Designing a nanobody against a MazG nucleotide pyrophosphohydrolase

A phenylalanine lies amid the helical surface considered here, with a tryptophan, a tyrosine and a pair of aspartates to one side and a loop lysine to the other. The target is the NTP pyrophosphohydrolase MazG putative catalytic core domain-containing protein of Lacticaseibacillus paracasei, or possibly one domain of it, and the binder is a 115-residue nanobody. All structures and changes in binding described here are computed predictions rather than measurements.

Target sequence: MNGKEFEALLDDVKNQLKTIRMYANTGDDGNAHGYEDDLYWFVMNAIREKNMTMEQAKQLINESFKARDIDFSHWYE

Starting nanobody: QVQLQESGGGLVQAGGSLRLSCAASGSPVVGNSVTWYRQAPGKQREWVATMDMFADLKYASSVEGRFTLSRDNAKNTVYLQMNSLKPEDTAVYYCNLERRGAQYWGQGTQVTVSS

Modelled complex:
Amino acid sequence: MNGKEFEALLDDVKNQLKTIRMYANTGDDGNAHGYEDDLYWFVMNAIREKNMTMEQAKQLINESFKARDIDFSHWYE
Amino acid sequence: QVQLQESGGGLVQAGGSLRLSCAASGSPVVGNSVTWYRQAPGKQREWVATMDMFADLKYASSVEGRFTLSRDNAKNTVYLQMNSLKPEDTAVYYCNLERRGAQYWGQGTQVTVSS
Repeated sequence: MNGKEFEALLDDVKNQLKTIRMYANTGDDGNAHGYEDDLYWFVMNAIREKNMTMEQAKQLINESFKARDIDFSHWYE
Repeated sequence: QVQLQESGGGLVQAGGSLRLSCAASGSPVVGNSVTWYRQAPGKQREWVATMDMFADLKYASSVEGRFTLSRDNAKNTVYLQMNSLKPEDTAVYYCNLERRGAQYWGQGTQVTVSS
């Protein structure tokens, strides 16, 4: 996957993290958790459907896992 | 509750234009796949156009060049701009949102193109 295409995917992950943080900061843990699940689904499908290197895939996964460090309940309803 | 509301349908003369809206609540349209289908009486539901989860756009060959997908993130709404309408475009148009493998459907909006 070329660098511009990959950077666009990585930027999408970062923007989704901002959204998760926003809902966590307002105490809306249900939506924060839902958007966290959306993020992991997005990353898994990007790896499955886009032509990227293993190093690109690891970077995308590692960026998405920053959601685990956001302070909210990570439980499912 | 994910809910979809289609709007913008109506009666239009051939060659005219309409813009359909699919407004979502309970789920973002960003990062999810939004697809327009249509169904004419007595026919199978037909795929029209998709904005996939990466915002890539795909169109059925019968509408490519005439229909355009767009999105307004602030309104959580996907649009289908329909130009150069033909009587064959007459159908109920349905919006579908796919989020993490689950599909949600709107109630549909009627488009009627007179000759």

Numbering runs sequentially along each chain and follows no antibody scheme. In the starting model, the nanobody's CDR1 loop rests P28 on target Y35. CDR2 sets M53 and F54 against the target's phenylalanine, F42, and its neighbours, while binder D56 pairs with target K50. CDR3 directs R99 and R100 at target D38. Each variant mutates the best nanobody so far, called the baseline, and is compared with it.

1. R99→K replaces a CDR3 arginine that lies against target D38 and forms a salt bridge with it. Computed binding is essentially unchanged, and the baseline stays. Lysine keeps the bridge without the packing, which suggests that charge is the main requirement here. Elsewhere, the backbone of binder G26 gains a hydrogen bond to target Y35, and binder R100 loses its bond to the backbone of target G34.

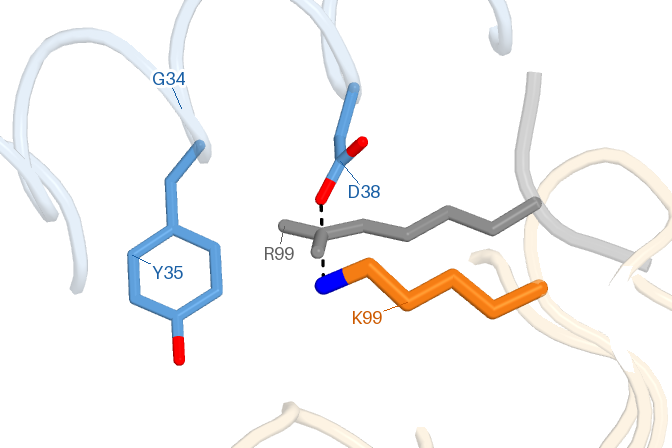
R99→K, with the old side chain in gray, the new one in orange and target G34, Y35 and D38 in blue. The close-ups each come from a single predicted structure, whose polar contacts are dashed; the text follows the consensus of the predictions, so the two can differ.

2. D56→Y/R99→K/G101→F alters the salt-bridge partners of target K50 and D38, plus a CDR3 glycine that grazes target W41. The combination is predicted to weaken binding and is set aside. The model cannot place this variant reliably, so its contacts are unknown. Since R99→K alone is neutral, suspicion falls on the new aromatic rings.

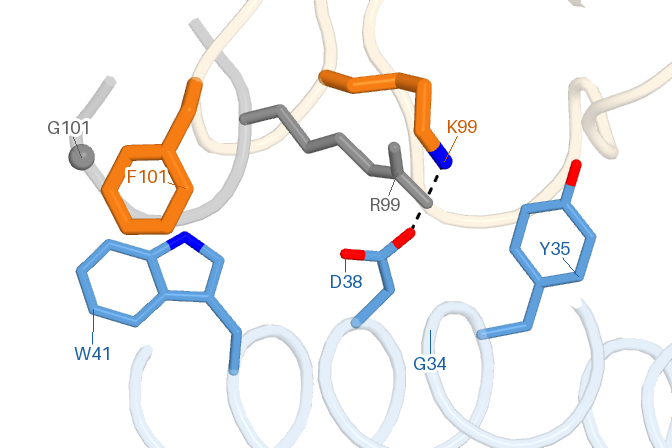
R99→K/G101→F with target G34, Y35, D38 and W41.

3. P28→A/R99→Q/R100→Y changes the proline on target Y35 and both arginines that pair with target D38. Binder R100 also lies along target D37 and W41 and hydrogen-bonds to the G34 backbone. Computed binding goes down, and no dependable pose emerges. Removing positive charge beside an acidic patch is a plausible cause, though the mutations cannot be judged separately.

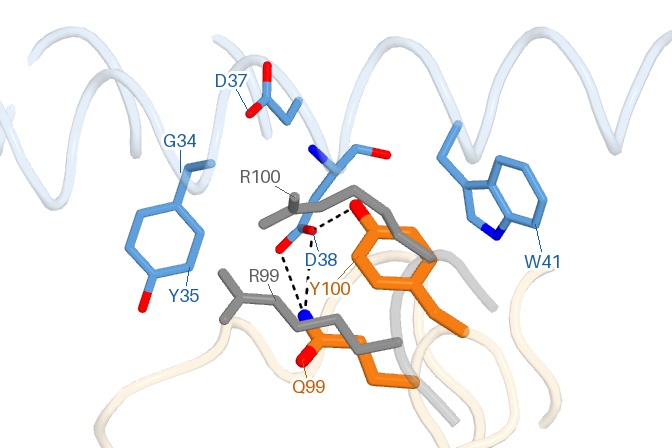
R99→Q/R100→Y with target G34, Y35, D37, D38 and W41.

4. D56→W/R100→L/G101→L puts hydrophobic residues where the binder pairs with target K50 and D38 and brushes W41. Computed binding falls sharply. The variant's placement is uncertain, but neither tryptophan nor leucine can form a salt bridge, and their bulk may leave the target's charges without partners or water.

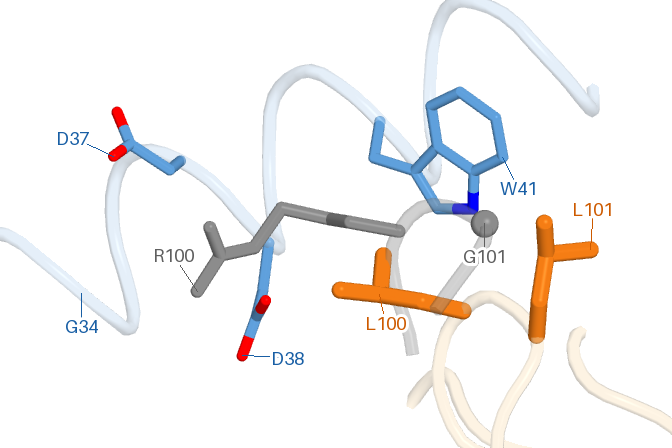
R100→L/G101→L with target G34, D37, D38 and W41.

5. D56→Y changes only the CDR2 aspartate that pairs with target K50. This is predicted to weaken binding, and the model settles on no clear arrangement. Either the lost charge or the large ring could be responsible, and the same mutation may contribute to the decline in variant 2.

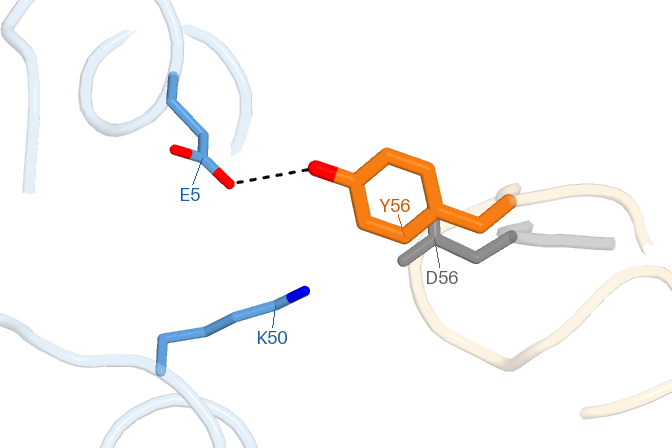
D56→Y with target E5 and K50.

6. F54→S replaces the CDR2 ring that nestles among target L9, F42, N45, A46, E49 and K50. A large drop in computed binding follows, with no trustworthy pose. Serine is probably too small and polar for a hollow lined by hydrophobic groups and the carbon stems of polar side chains.

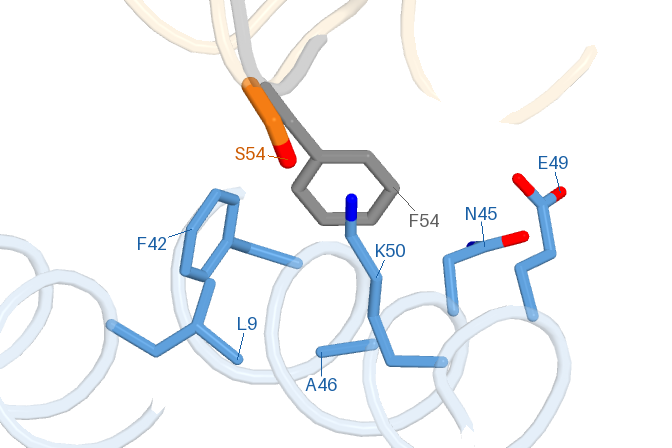
F54→S, overlaid on the baseline's pose, with target L9, F42, N45, A46, E49 and K50.

7. F54→D/D56→E/G101→K changes that same ring, the partner of target K50 and the glycine near target W41. The set is predicted to weaken binding greatly, and its contacts cannot be assigned. A carboxylate at position 54 would be costly to bury and could repel target E49, although this variant does not isolate that effect.

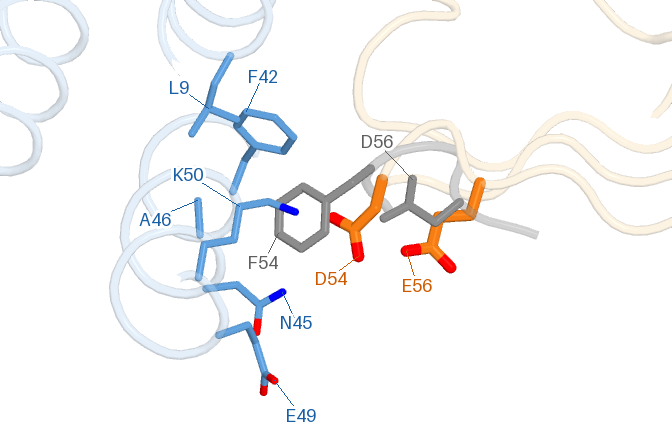
F54→D/D56→E with target L9, F42, N45, A46, E49 and K50.

8. P28→S/M53→I/G101→R involves every CDR: the proline touches target Y35, the methionine lies on F42 and N45, and the glycine skims W41. Computed binding decreases. Branched isoleucine may fit less easily than flexible methionine, but without a reliable structure the cause remains open.

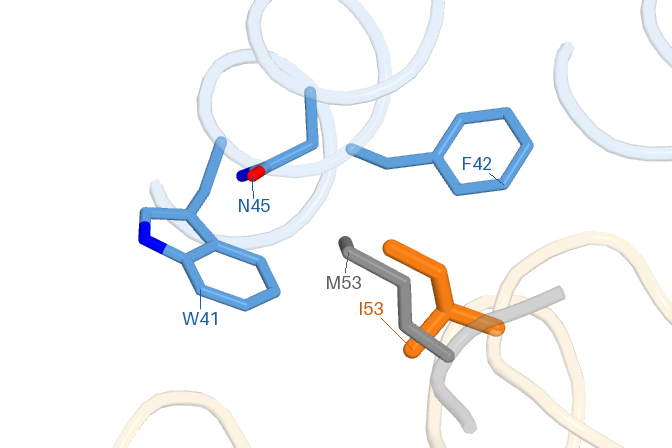
M53→I with target W41, F42 and N45.

9. F54→V puts an aliphatic side chain in place of the ring that sits between target F42, A46 and their neighbours. Predicted binding weakens, and the pose is unresolved. Hydrophobicity alone seems insufficient: valine is short and branches next to the backbone, so it may not reach far enough into the hollow.

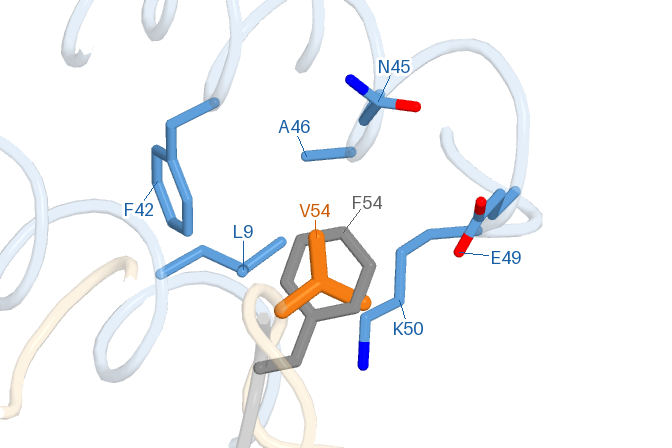
F54→V with target L9, F42, N45, A46, E49 and K50.

10. F54→L puts another aliphatic residue in place of the ring, whose contacts run from target L9 to K50. Computed binding goes up markedly, and this variant becomes the baseline. Leucine retains target F42, N45, A46, E49 and K50 but not L9. The backbone of binder G26 gains a hydrogen bond to target Y35, while binder R100 stops packing against target W41. Leucine may supply nonpolar reach that serine, aspartate and valine lack, but the contacts do not clearly explain its large advantage over phenylalanine.

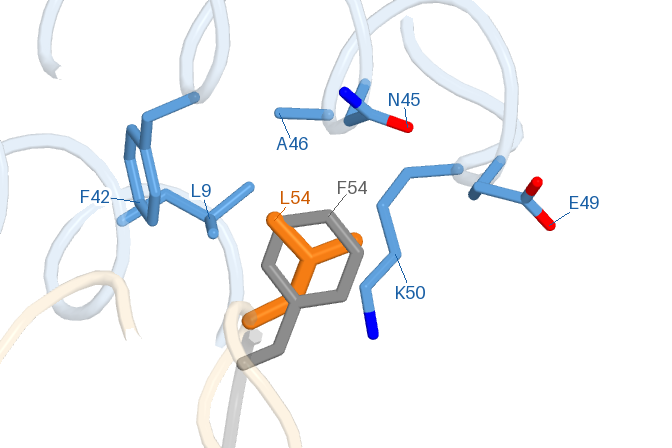
F54→L with target L9, F42, N45, A46, E49 and K50.

11. P28→L/G31→N/L54→F changes the proline on target Y35 and a CDR1 glycine in faint contact with target Q16 and F42, and returns phenylalanine to leucine's hollow. Together these are predicted to strengthen binding, and all are carried forward. Binder L28 rests on target Y35, N31 hydrogen-bonds to target Q16 and lies against it and F42, and F54 again reaches target L9. Binder R99 and R100 regain packing on target D38 and W41, respectively. The G26 bond to target Y35 disappears, and target D12 loses its packing with binder V30 and its salt bridge with binder R71. The asparagine's new contacts offer an attractive explanation, but no single mutation can take the credit.

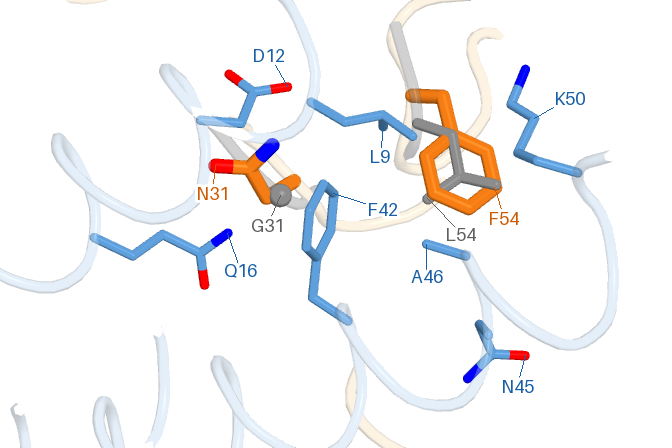
G31→N/L54→F with target L9, D12, Q16, F42, N45, A46 and K50.

12. L28→H/D56→E/R100→Y alters the leucine on target Y35, the partner of target K50 and the arginine spanning target G34, D37, D38 and W41. Computed binding drops steeply, leaving no convincing pose. As in variant 3, tyrosine at position 100 cannot reproduce the salt bridge to target D38, which may account for part of the loss.

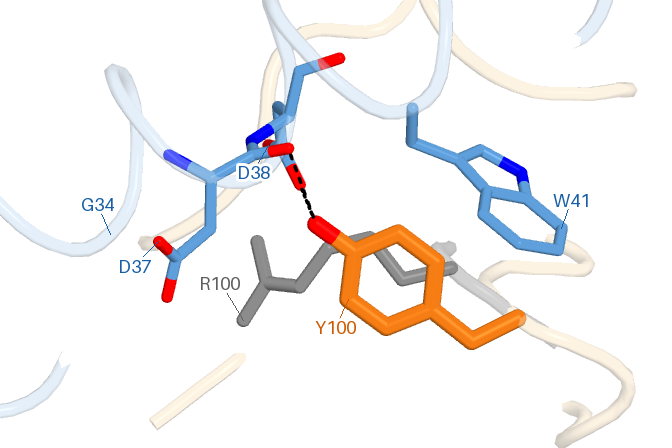
R100→Y with target G34, D37, D38 and W41.

13. M53→Y/R99→D/R100→K replaces the methionine on target F42 and N45 and both arginines at target D38. The model predicts much weaker binding and cannot position the nanobody with confidence. Aspartate at position 99 would face a like charge, so repulsion is a reasonable guess, though the other mutations may also cost something.

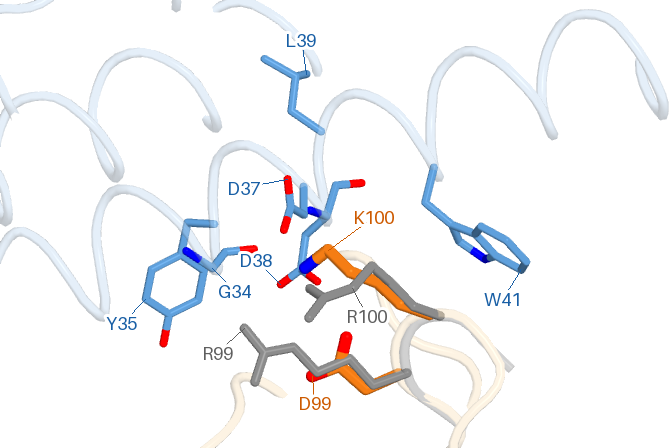
R99→D/R100→K, overlaid on the baseline's pose, with target G34, Y35, D37, D38, L39 and W41.

14. D56→E lengthens the acidic side chain paired with target K50 by one carbon. Computed binding holds about level, so the baseline keeps aspartate. Glutamate preserves the salt bridge, presumably because the flexible lysine adjusts. This mutation alone is therefore unlikely to explain variants 7 and 12.

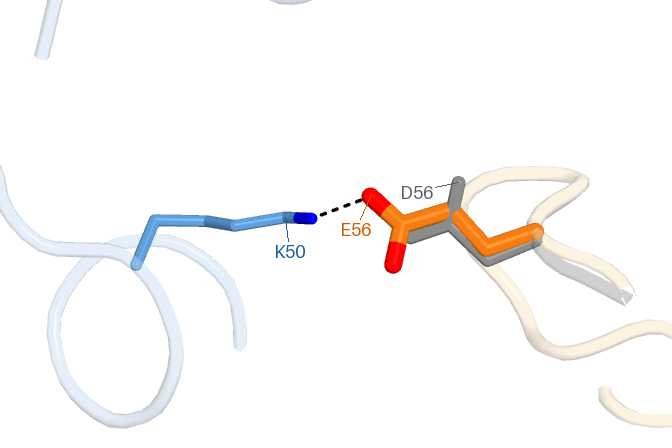
D56→E with target K50.

15. R99→N substitutes a neutral amide for an arginine that packs and pairs with target D38. The mutation is predicted to weaken binding and is not kept. Asparagine makes a hydrogen bond to target D38 in place of the salt bridge, and binder R100 picks up a bridge to target D37. Since lysine is tolerated and the variants carrying glutamine or aspartate decline, position 99 appears to need positive charge.

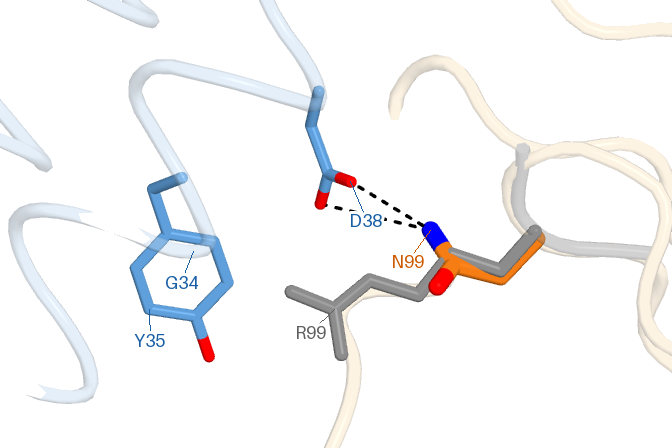
R99→N with target G34, Y35 and D38.

16. D56→Q substitutes a neutral amide for the aspartate that pairs with target K50. There is no appreciable change in computed binding, and the baseline stands. Glutamine makes only glancing contact with the lysine, so this salt bridge seems dispensable, perhaps because water competes for both charges. The penalty for tyrosine in variant 5 now looks more like a matter of bulk or shape than of charge.

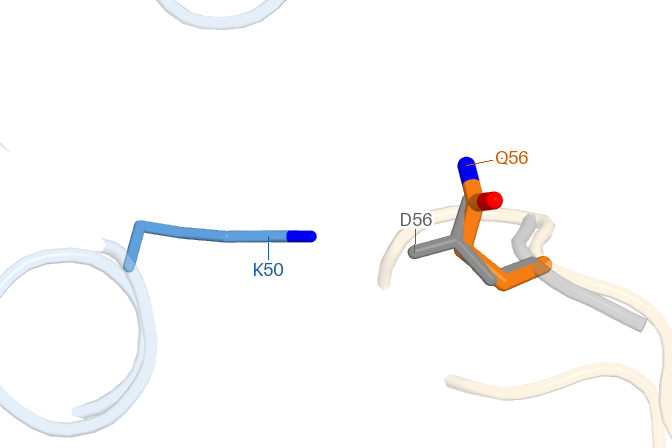
D56→Q with target K50.

17. N32→Q lengthens a CDR1 residue that has no consistent contact with the target. Computed binding goes up, and the mutation is kept. Glutamine hydrogen-bonds to target D38, and the backbone of binder L28 gains a hydrogen bond to target Y35. The extra carbon probably brings the amide within reach of the aspartate.

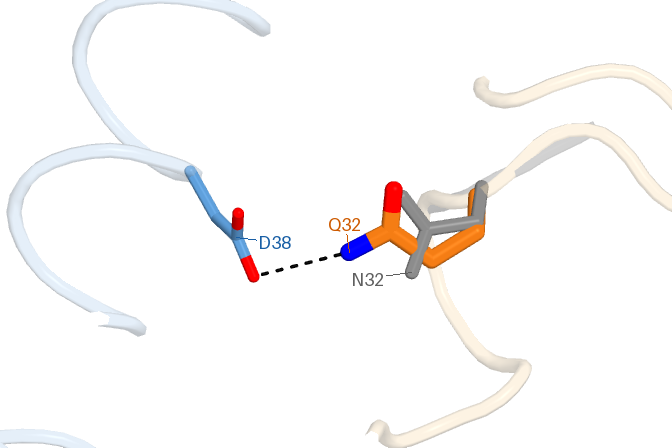
N32→Q with target D38.

Variant 17 is the best design overall, with a confidently modelled interface and much stronger predicted binding than the starting nanobody. It carries P28→L/G31→N/N32→Q, with position 54 back at phenylalanine.

Final nanobody: QVQLQESGGGLVQAGGSLRLSCAASGSLVVNQSVTWYRQAPGKQREWVATMDMFADLKYASSVEGRFTLSRDNAKNTVYLQMNSLKPEDTAVYYCNLERRGAQYWGQGTQVTVSS

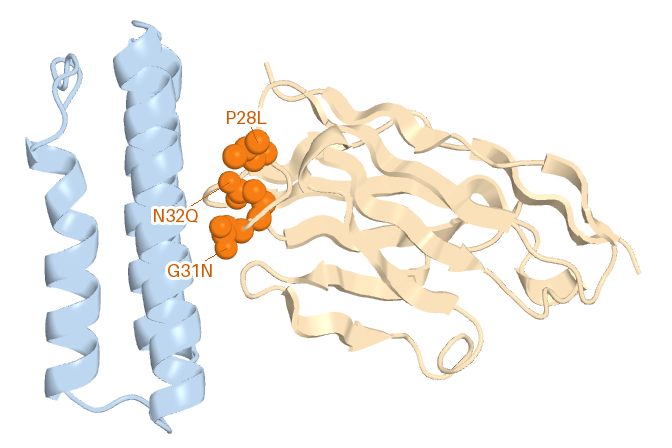
The final complex, with the target in pale blue, the nanobody in pale orange and the side chains from P28→L/G31→N/N32→Q as orange spheres.

The predictions favor a binder that fills the target's hydrophobic hollow and brings positive charge to its acidic patch. In CDR2, position 54 calls for a sizeable nonpolar side chain against target F42 and A46, with binder M53 alongside. Leucine far outperforms phenylalanine in the starting background but is untested with the final CDR1. In CDR3, the predictions favor arginine or lysine at 99 and arginine at 100 facing target D38, although position 100 is only ever mutated in combination.

In CDR1, they favor glutamine at 32 reaching target D38 and, on joint evidence only, leucine at 28 on target Y35 with asparagine at 31 on target Q16 and F42. Binder position 56, near target K50, accepts aspartate, glutamate or glutamine. Every variant that replaces binder M53 or G101 has lower computed binding, though neither is changed alone. The clearest things to avoid are a short or polar side chain at 54, a bulky aromatic ring at 56 and the loss of positive charge opposite target D38.